# Tuning a minibinder against an archaeal nucleotidyl transferase domain

The target is a polymerase nucleotidyl transferase domain-containing protein from a Thermoproteota archaeon. Its site spans the N-terminal tail, the following helix, a short helix and loop, and leucine-bearing strands.

Target sequence: MRKGFLRRVREREERRISALRKILEDIKGKEIAIILFGSRARGESSASSDFDILAIVRDQRVSNELKEALRKERIPSDLHIFRLEEAKELLPSSSILLDALQEGLLLLDGLGIENLIEEAKNLKKRGIGRVKGGWKIAVS

Starting 87-residue binder: SAIAAKATGKQLDEAIDALYALFRISFLRQAIKLLKNDEANEEDLEEIVEMYKDIAKEAKNEDNEEEAELLEELEELLKKKLKKKKN

Predicted structure:
Amino acid sequence: MRKGFLRRVREREERRISALRKILEDIKGKEIAIILFGSRARGESSASSDFDILAIVRDQRVSNELKEALRKERIPSDLHIFRLEEAKELLPSSSILLDALQEGLLLLDGLGIENLIEEAKNLKKRGIGRVKGGWKIAVS
Amino acid sequence: SAIAAKATGKQLDEAIDALYALFRISFLRQAIKLLKNDEANEEDLEEIVEMYKDIAKEAKNEDNEEEAELLEELEELLKKKLKKKKN
């Protein structure tokens, strides 16, 4: 292994975060909310971990722009896209939505999703969300 | 609404700062794991010491309790490993 392995890991991650900033600047002002979640948002990631990203949109075309930008910048990502009304309906029963809205890092909010985040946190208070060994979700 | 229109630039800067902090926390946890599992070679130790110094300086500016706890644990492990290195 060449000298500077951990330094190179740090430099690569800093470049990825810088690239993500540029992507977010380019889409700032559009009707999209973007949340990082998963291991990176918990501070539990390795350099090989994907960026788990929730995107909430009104128009699917904005999500396509985000997807292409992430691919172009070679950001290893797992992108989950919901329309706003879909997210409101599915929140109590989707581990992805519960994880992102309860534990995630809000990167950009072009939709005003404060009420959705508050609803997710209220569900967490009721025991709906991440638990030891899995997820407790609401059924119907 | 004029209220809804105001938050974007400053919010993004704060979000990016938080993302860098989460990376620092992840790195600290990875370094601790390498040291605890006795998986760090001499070059890894040198790099961990260098990055510990950089991260410790950055963490003072941020007042992050989890990061501070991880830095304390890393420091103790580094002291132990560097003493054993002389053996």

Every complex described here is modelled, and every outcome is a prediction rather than a measurement. Residues belong to the binder unless identified as the target's.

## 1. What do Leu12Ile and Arg29Met do?

Result: Predicted affinity is about unchanged, and the starting design remains the running best. In helix 1, Ile12 keeps leucine's packing against target Leu24 and Glu25 and adds target Lys28 and Leu108. Met29 cannot make arginine's hydrogen bonds to the backbone of target Arg42 and Gly43. Gain and loss may cancel.

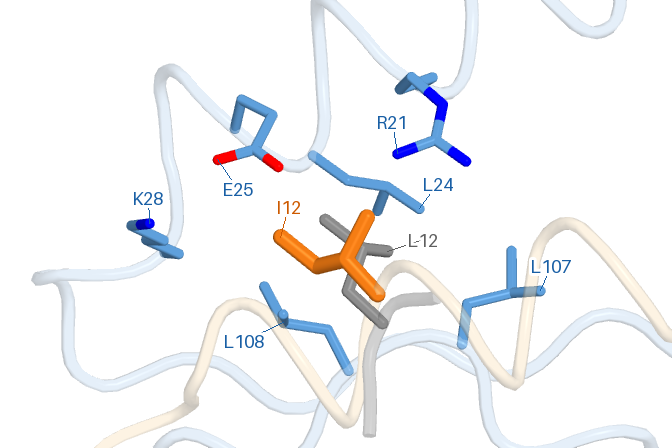
Leu12Ile near target Leu24, Glu25, Lys28 and Leu108, with the old side chain gray, the new orange and target residues blue. Each close-up shows one of several predicted models, with close polar atoms joined by dashes; only those that persist from model to model count as bonds in the text.

## 2. How do Thr8Trp and Leu19Asp fare?

Result: The mutant is far inferior by the score. It yields no reliable complex, so its contacts are unknown. Loop residue Thr8 only grazes target Lys28, while Leu19 in helix 1 rests against target Ile17. A charge on that nonpolar surface is plausibly costly, though tryptophan may contribute.

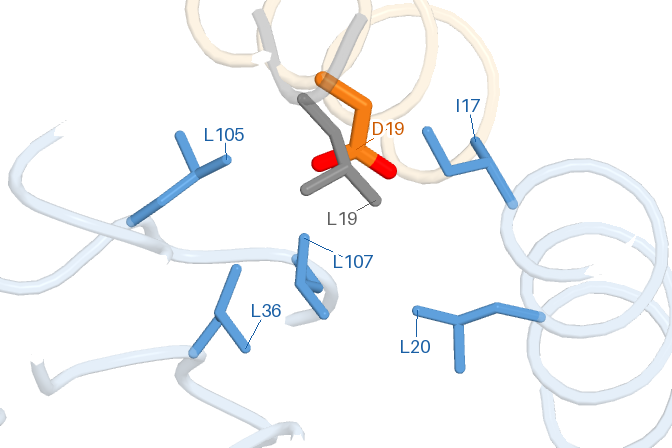
Leu19Asp laid onto the earlier pose, near target Ile17, Leu36 and Leu105.

## 3. What about Ala15Arg with Glu50Lys?

Result: Predicted binding holds about level. Arg15 extends alanine's contact with target Leu107 to target Leu106. In helix 2, Lys50 gives up glutamate's salt bridge to target Arg7, which suggests that this pairing is dispensable.

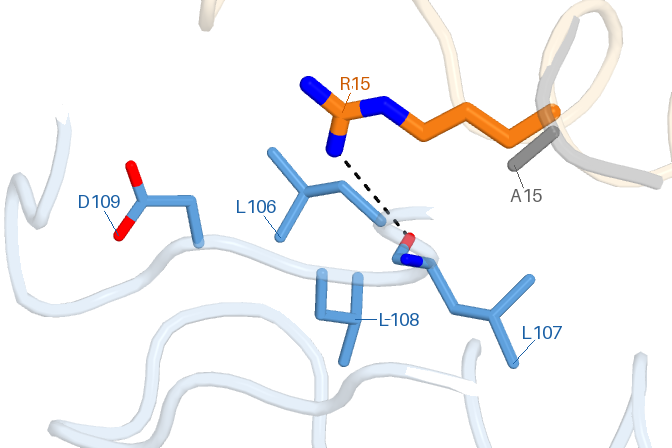
Ala15Arg beside target Leu106 and Leu107.

## 4. What follows from Leu12Met and Ser26Asn?

Result: Predicted affinity decreases. Met12 retains leucine's partners and adds target Lys28. Ser26, in helix 1, hydrogen-bonds to the backbone of target Gly43, Glu44 and Ser45, and asparagine keeps only the latter two. The larger side chain may fit this loop poorly, but neither swap is tested alone.

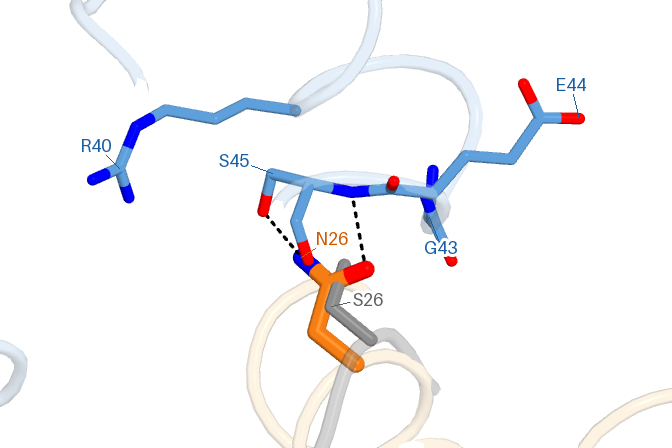
Ser26Asn beside target Gly43, Glu44 and Ser45.

## 5. How do Thr8Ile and Lys57Glu compare?

Result: The mutant roughly ties the running best by the score. Ile8 turns a glancing contact with target Lys28 into packing, without evident benefit. Position 57, in helix 2, has no lasting target contact with either charge.

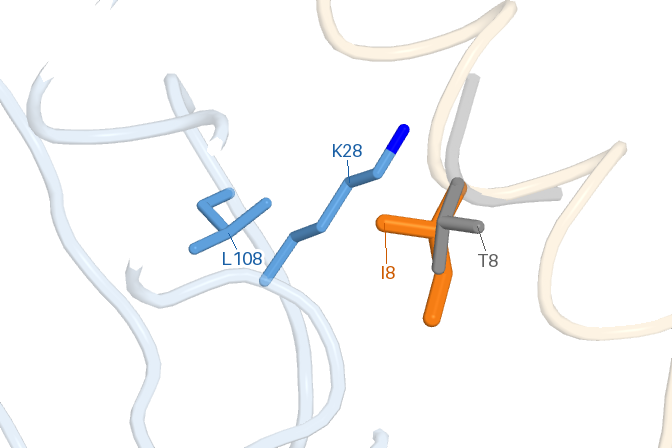
Thr8Ile near target Lys28 and Leu108.

## 6. What happens with Leu12Arg and Ala15Met?

Result: The pair is predicted to weaken binding greatly. Arg12 loses leucine's packing against target Leu24 and Glu25, and Met15 only skims the strand where alanine meets target Leu107. Since position 15 accepts arginine in mutant 3, losing the nonpolar side chain at 12 is the likelier cause.

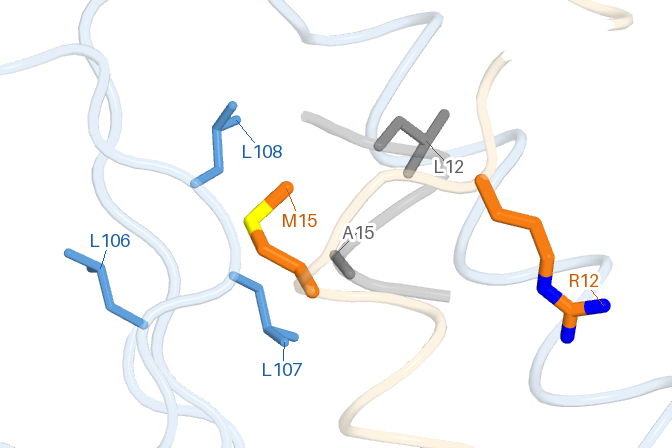
Leu12Arg and Ala15Met near target Leu106, Leu107 and Leu108, with the old binder laid onto the new pose.

## 7. What do Ala18Leu and Glu43Asp do?

Result: Predicted affinity stays much the same. Leu18 in helix 1 meets target Leu105, just as alanine does. The shorter Asp43 in helix 2 no longer reaches target Lys3, while neighboring Asp44 picks up target Met1, perhaps compensating.

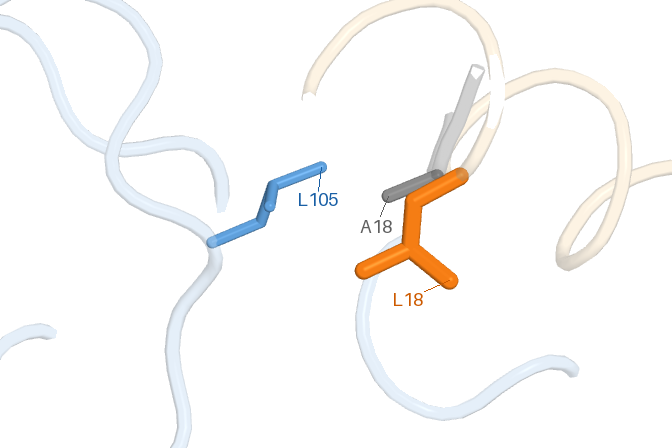
Ala18Leu beside target Leu105.

## 8. How do Thr8Val and Ser26Lys fare?

Result: This mutant is inferior by the score. Val8 loses threonine's faint contact with target Lys28. Lys26 lies against target Ser45, without serine's hydrogen bonds, and brings a positive charge near target Arg40. Bulk and repulsion could both count against it.

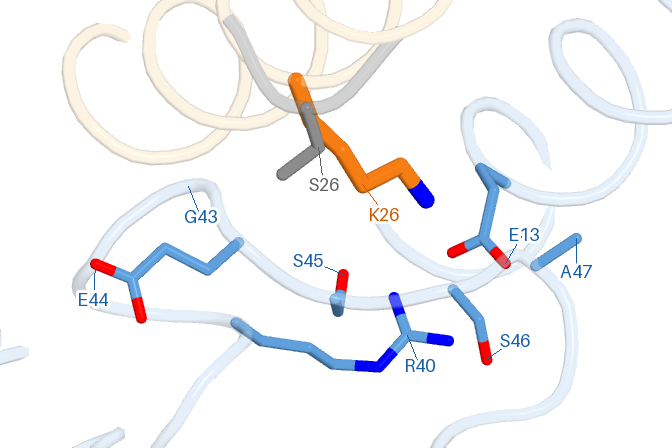
Ser26Lys near target Arg40, Gly43 and Ser45.

## 9. What about Ala15Ile with Glu47Lys?

Result: Binding is predicted to weaken. Ile15 still meets target Leu107. Glu47, in helix 2, hydrogen-bonds to the backbone of target Gly4, Phe5 and Leu6, where a helix begins and exposed amide groups typically welcome a carboxylate. Lysine loses those bonds and sits near the like-charged target Arg2, which may explain both the outcome and a shift in the binder's position.

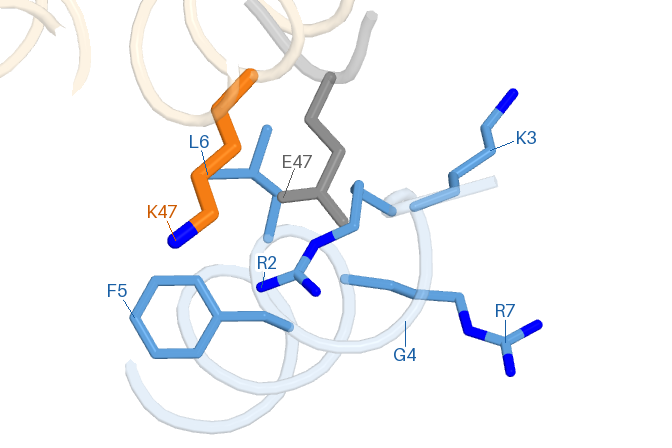
Glu47Lys near target Arg2, Gly4, Phe5 and Leu6.

## 10. What follows from Arg29Lys and Asp54Asn?

Result: Little changes by the score. Lys29 keeps the backbone hydrogen bond to target Gly43 but not to target Arg42. Asn54, in helix 2, drops the salt bridge to target Arg10. New bonds from Asp44 to the backbone of target Phe5 and Leu6 may offset these losses.

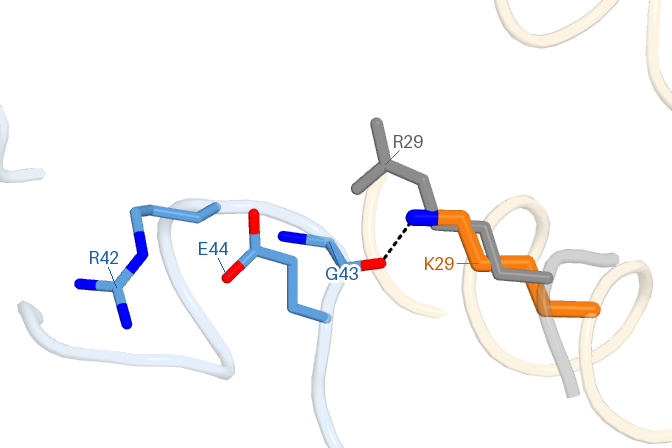
Arg29Lys beside target Arg42 and Gly43.

## 11. What happens with Ala18Phe and Ile25Ser?

Result: Predicted affinity decreases. Phe18 keeps the contact with target Leu105, but Ser25 in helix 1 loses isoleucine's packing against target Gly43. The binder shifts, and Ser26 sheds several hydrogen bonds to the target loop. Either added bulk at 18 or lost bulk at 25 could be responsible.

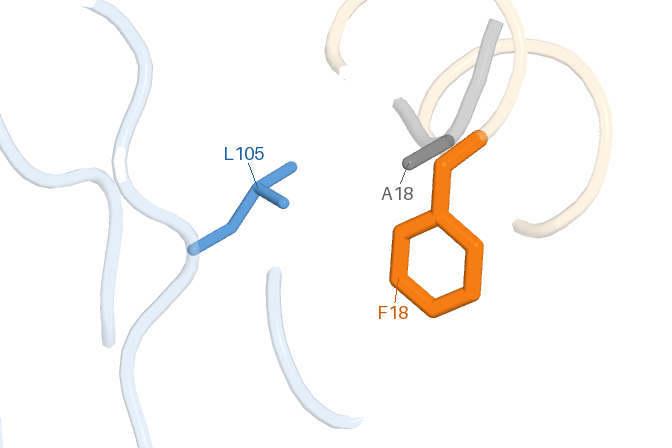
Ala18Phe beside target Leu105.

## 12. How do Phe23Leu and Met51Arg compare?

Result: The mutant is superior by the score and becomes the running best, carrying both swaps forward. In helix 1, Phe23 lies against target Arg10 and Glu13, whereas Leu23 meets target Glu13 and Ile17 as the binder shifts. In helix 2, Arg51 packs against target Arg10, which methionine only brushes, despite their like charges. Leucine may suit the nonpolar patch better, though the two effects are not separated.

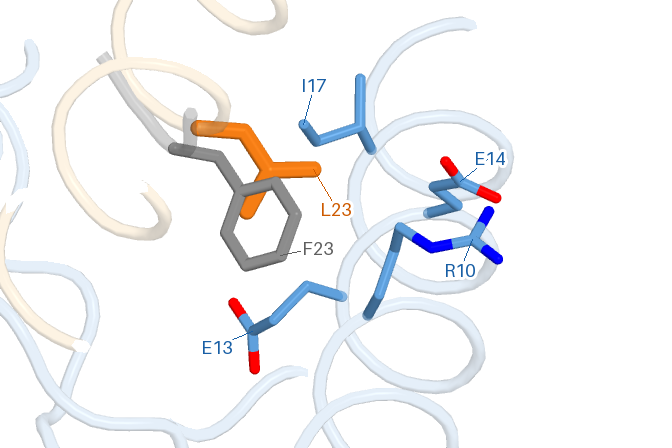
Phe23Leu among target Arg10, Glu13, Glu14 and Ile17.

## 13. What do Lys6Arg and Arg51Met do?

Result: Predicted affinity increases, and the running best now has Arg6, Leu23 and the restored Met51. Loop residue Arg6 grazes target Leu105 and Leu106, where lysine makes no stable contact. The binder shifts again, and Met51 settles against target Leu6. Relief of the repulsion from target Arg10 is a plausible contributor.

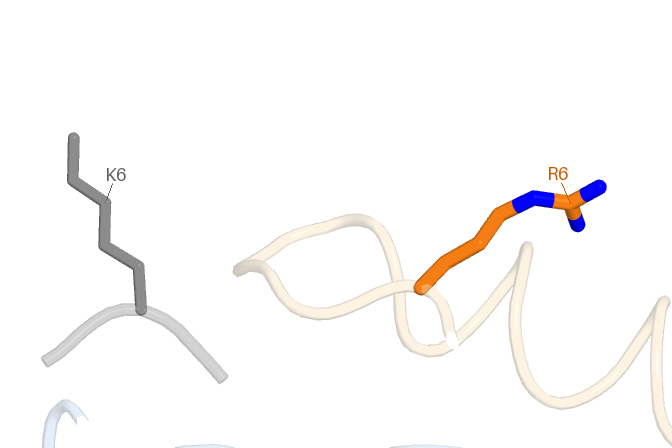
Lys6Arg with the old binder laid onto the new pose and no target residue close enough to draw.

## 14. How do Leu22Tyr and Leu23Glu fare?

Result: These helix 1 swaps are predicted to weaken binding. Tyr22 keeps leucine's packing against target Ala41 and Gly43 and adds a backbone hydrogen bond to the former. Glu23 gains a salt bridge to target Arg10 but leaves target Ile17 and brings its charge near target Glu14. Lost nonpolar contact and repulsion may outweigh the new bonds.

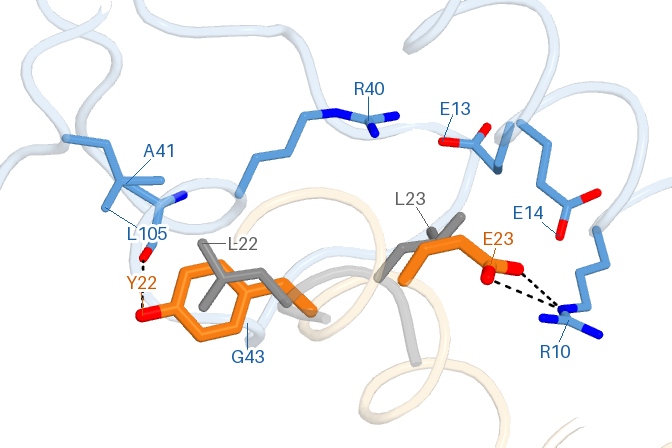
Leu22Tyr and Leu23Glu near target Arg10, Glu14, Ala41 and Gly43.

## 15. What about Thr8Val with Ile55Phe?

Result: By the score, the mutant is inferior. Val8 brushes target Lys28, which threonine now misses. Phe55 in helix 2 packs against target Arg10, which isoleucine scarcely reaches. Asp44 and Glu47 lose interactions with target Met1, but the contacts offer no clear explanation.

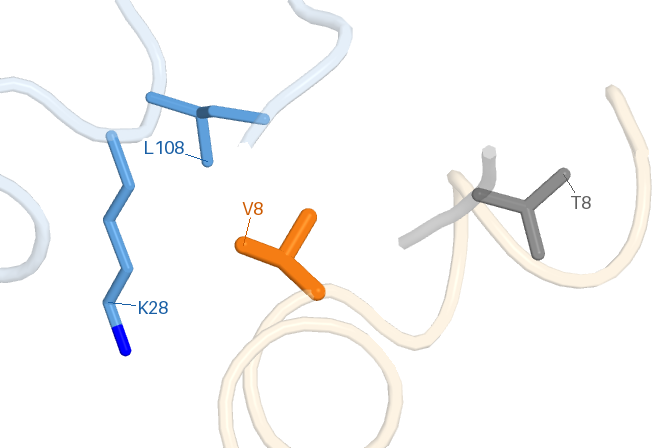
Thr8Val near target Lys28 and Leu108, with the old binder laid onto the new pose.

## 16. What follows from Arg6Lys and Ala15Asp?

Result: Predicted binding is about the same, so the running best stands. Lys6, like arginine, only grazes the target strand. Asp15 trades alanine's packing against target Leu107 for light contact along that strand. Neither position seems demanding, which suggests that Arg6 is not essential to the gain in mutant 13.

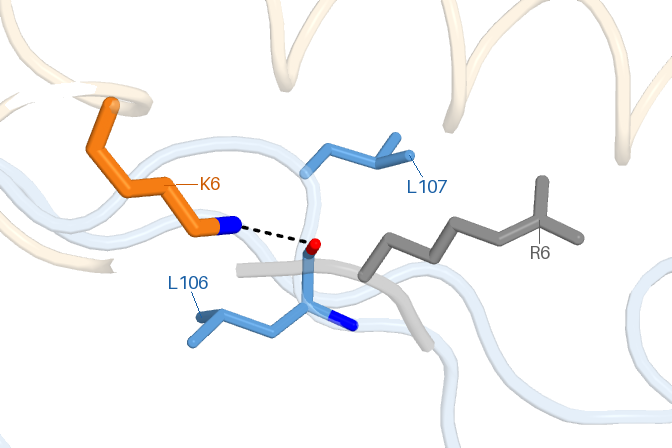
Arg6Lys near target Leu106 and Leu107, with the old binder laid onto the new pose.

## 17. What happens with Leu19Glu and Leu23His?

Result: Predicted affinity decreases sharply, and the binder cannot be placed with confidence. In the running best, Leu19 nestles among target Ile17, Leu36 and Leu105, and Leu23 also covers target Ile17. Charged or polar replacements probably suit this greasy patch badly, in line with mutant 2.

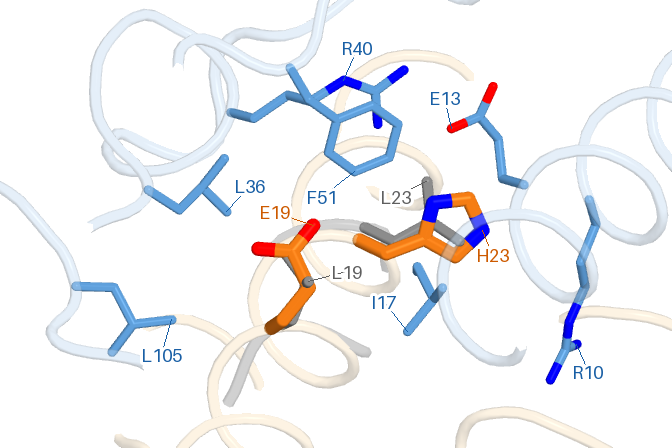
Leu19Glu and Leu23His near target Glu13, Ile17, Leu36 and Leu105.

## 18. How do Phe27His and Leu34Gln compare?

Result: The mutant is about level by the score. In helix 1, His27 keeps phenylalanine's contact with target Arg10 but not target Val9. Gln34, like leucine, hardly reaches target Met1. Both positions appear to accept more polar side chains.

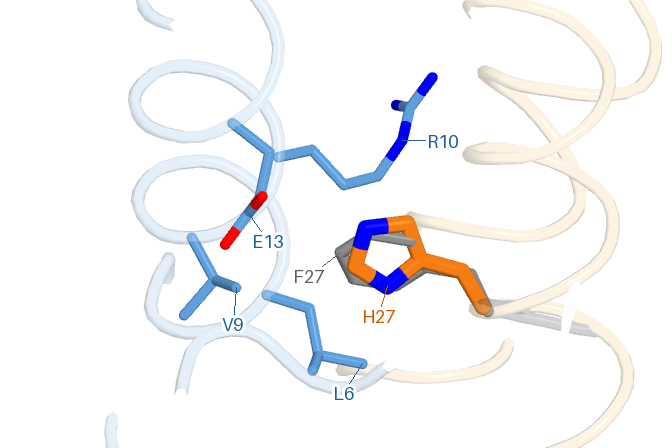
Phe27His beside target Val9 and Arg10.

## 19. What do Leu22Ile and Glu47Ser do?

Result: Binding is predicted to weaken severely. Ile22 retains target Ala41 but loses target Gly43. Glu47 bonds to the backbone of target Gly4, Phe5 and Leu6, whereas Ser47 bonds only to target Phe5 and packs less widely. Serine is probably a poor substitute for the long carboxylate, although the branched Ile22 may share the blame.

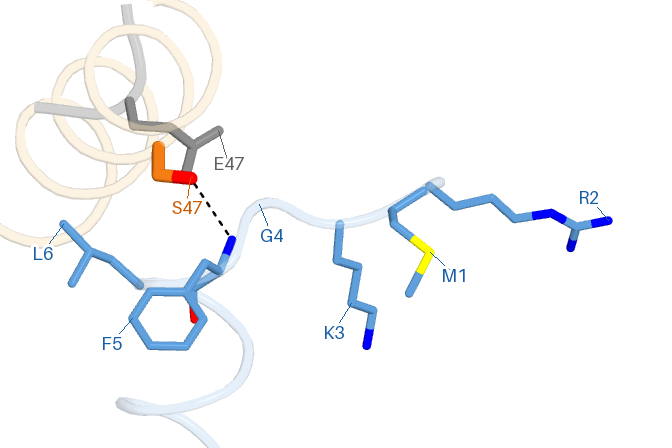
Glu47Ser near target Met1, Gly4, Phe5 and Leu6.

## What does this target want from a binder?

The overall best is mutant 13, far superior to the start by the score and with a confidently modelled interface. Its only net swaps are Lys6Arg and Phe23Leu.

Final sequence: SAIAARATGKQLDEAIDALYALLRISFLRQAIKLLKNDEANEEDLEEIVEMYKDIAKEAKNEDNEEEAELLEELEELLKKKLKKKKN

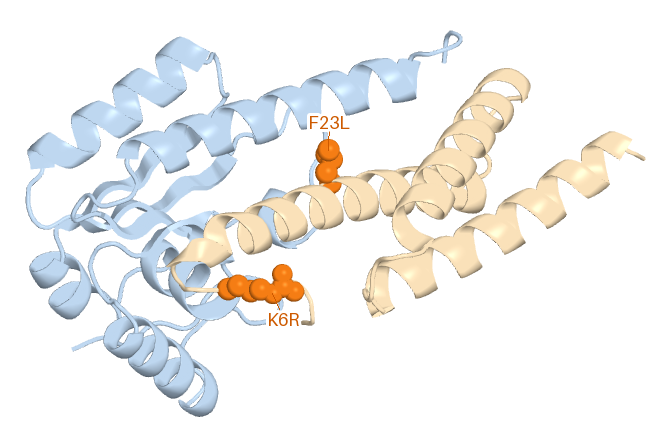
The final complex, with the target pale blue, the binder pale orange and the Lys6Arg and Phe23Leu side chains as orange spheres.

Because swaps come in pairs, preferences at single positions are inferences. The predictions favor a nonpolar face on helix 1: leucine or isoleucine at 12 against target Leu24, Leu19 among target Ile17, Leu36 and Leu105, and Leu23 against target Ile17. Around target Ala41 and Gly43, they favor keeping Leu22, Ile25 and a small Ser26. On helix 2, they favor Glu47 bonded to the start of the target's first helix, with uncharged Met51 against target Leu6.

Positions 6, 15, 27, 29 and 34 appear more forgiving, and the salt bridges from 50 and 54 seem optional. The predictions argue against charge at 12, 19 or 23, larger side chains at 26, and a short or positive residue at 47.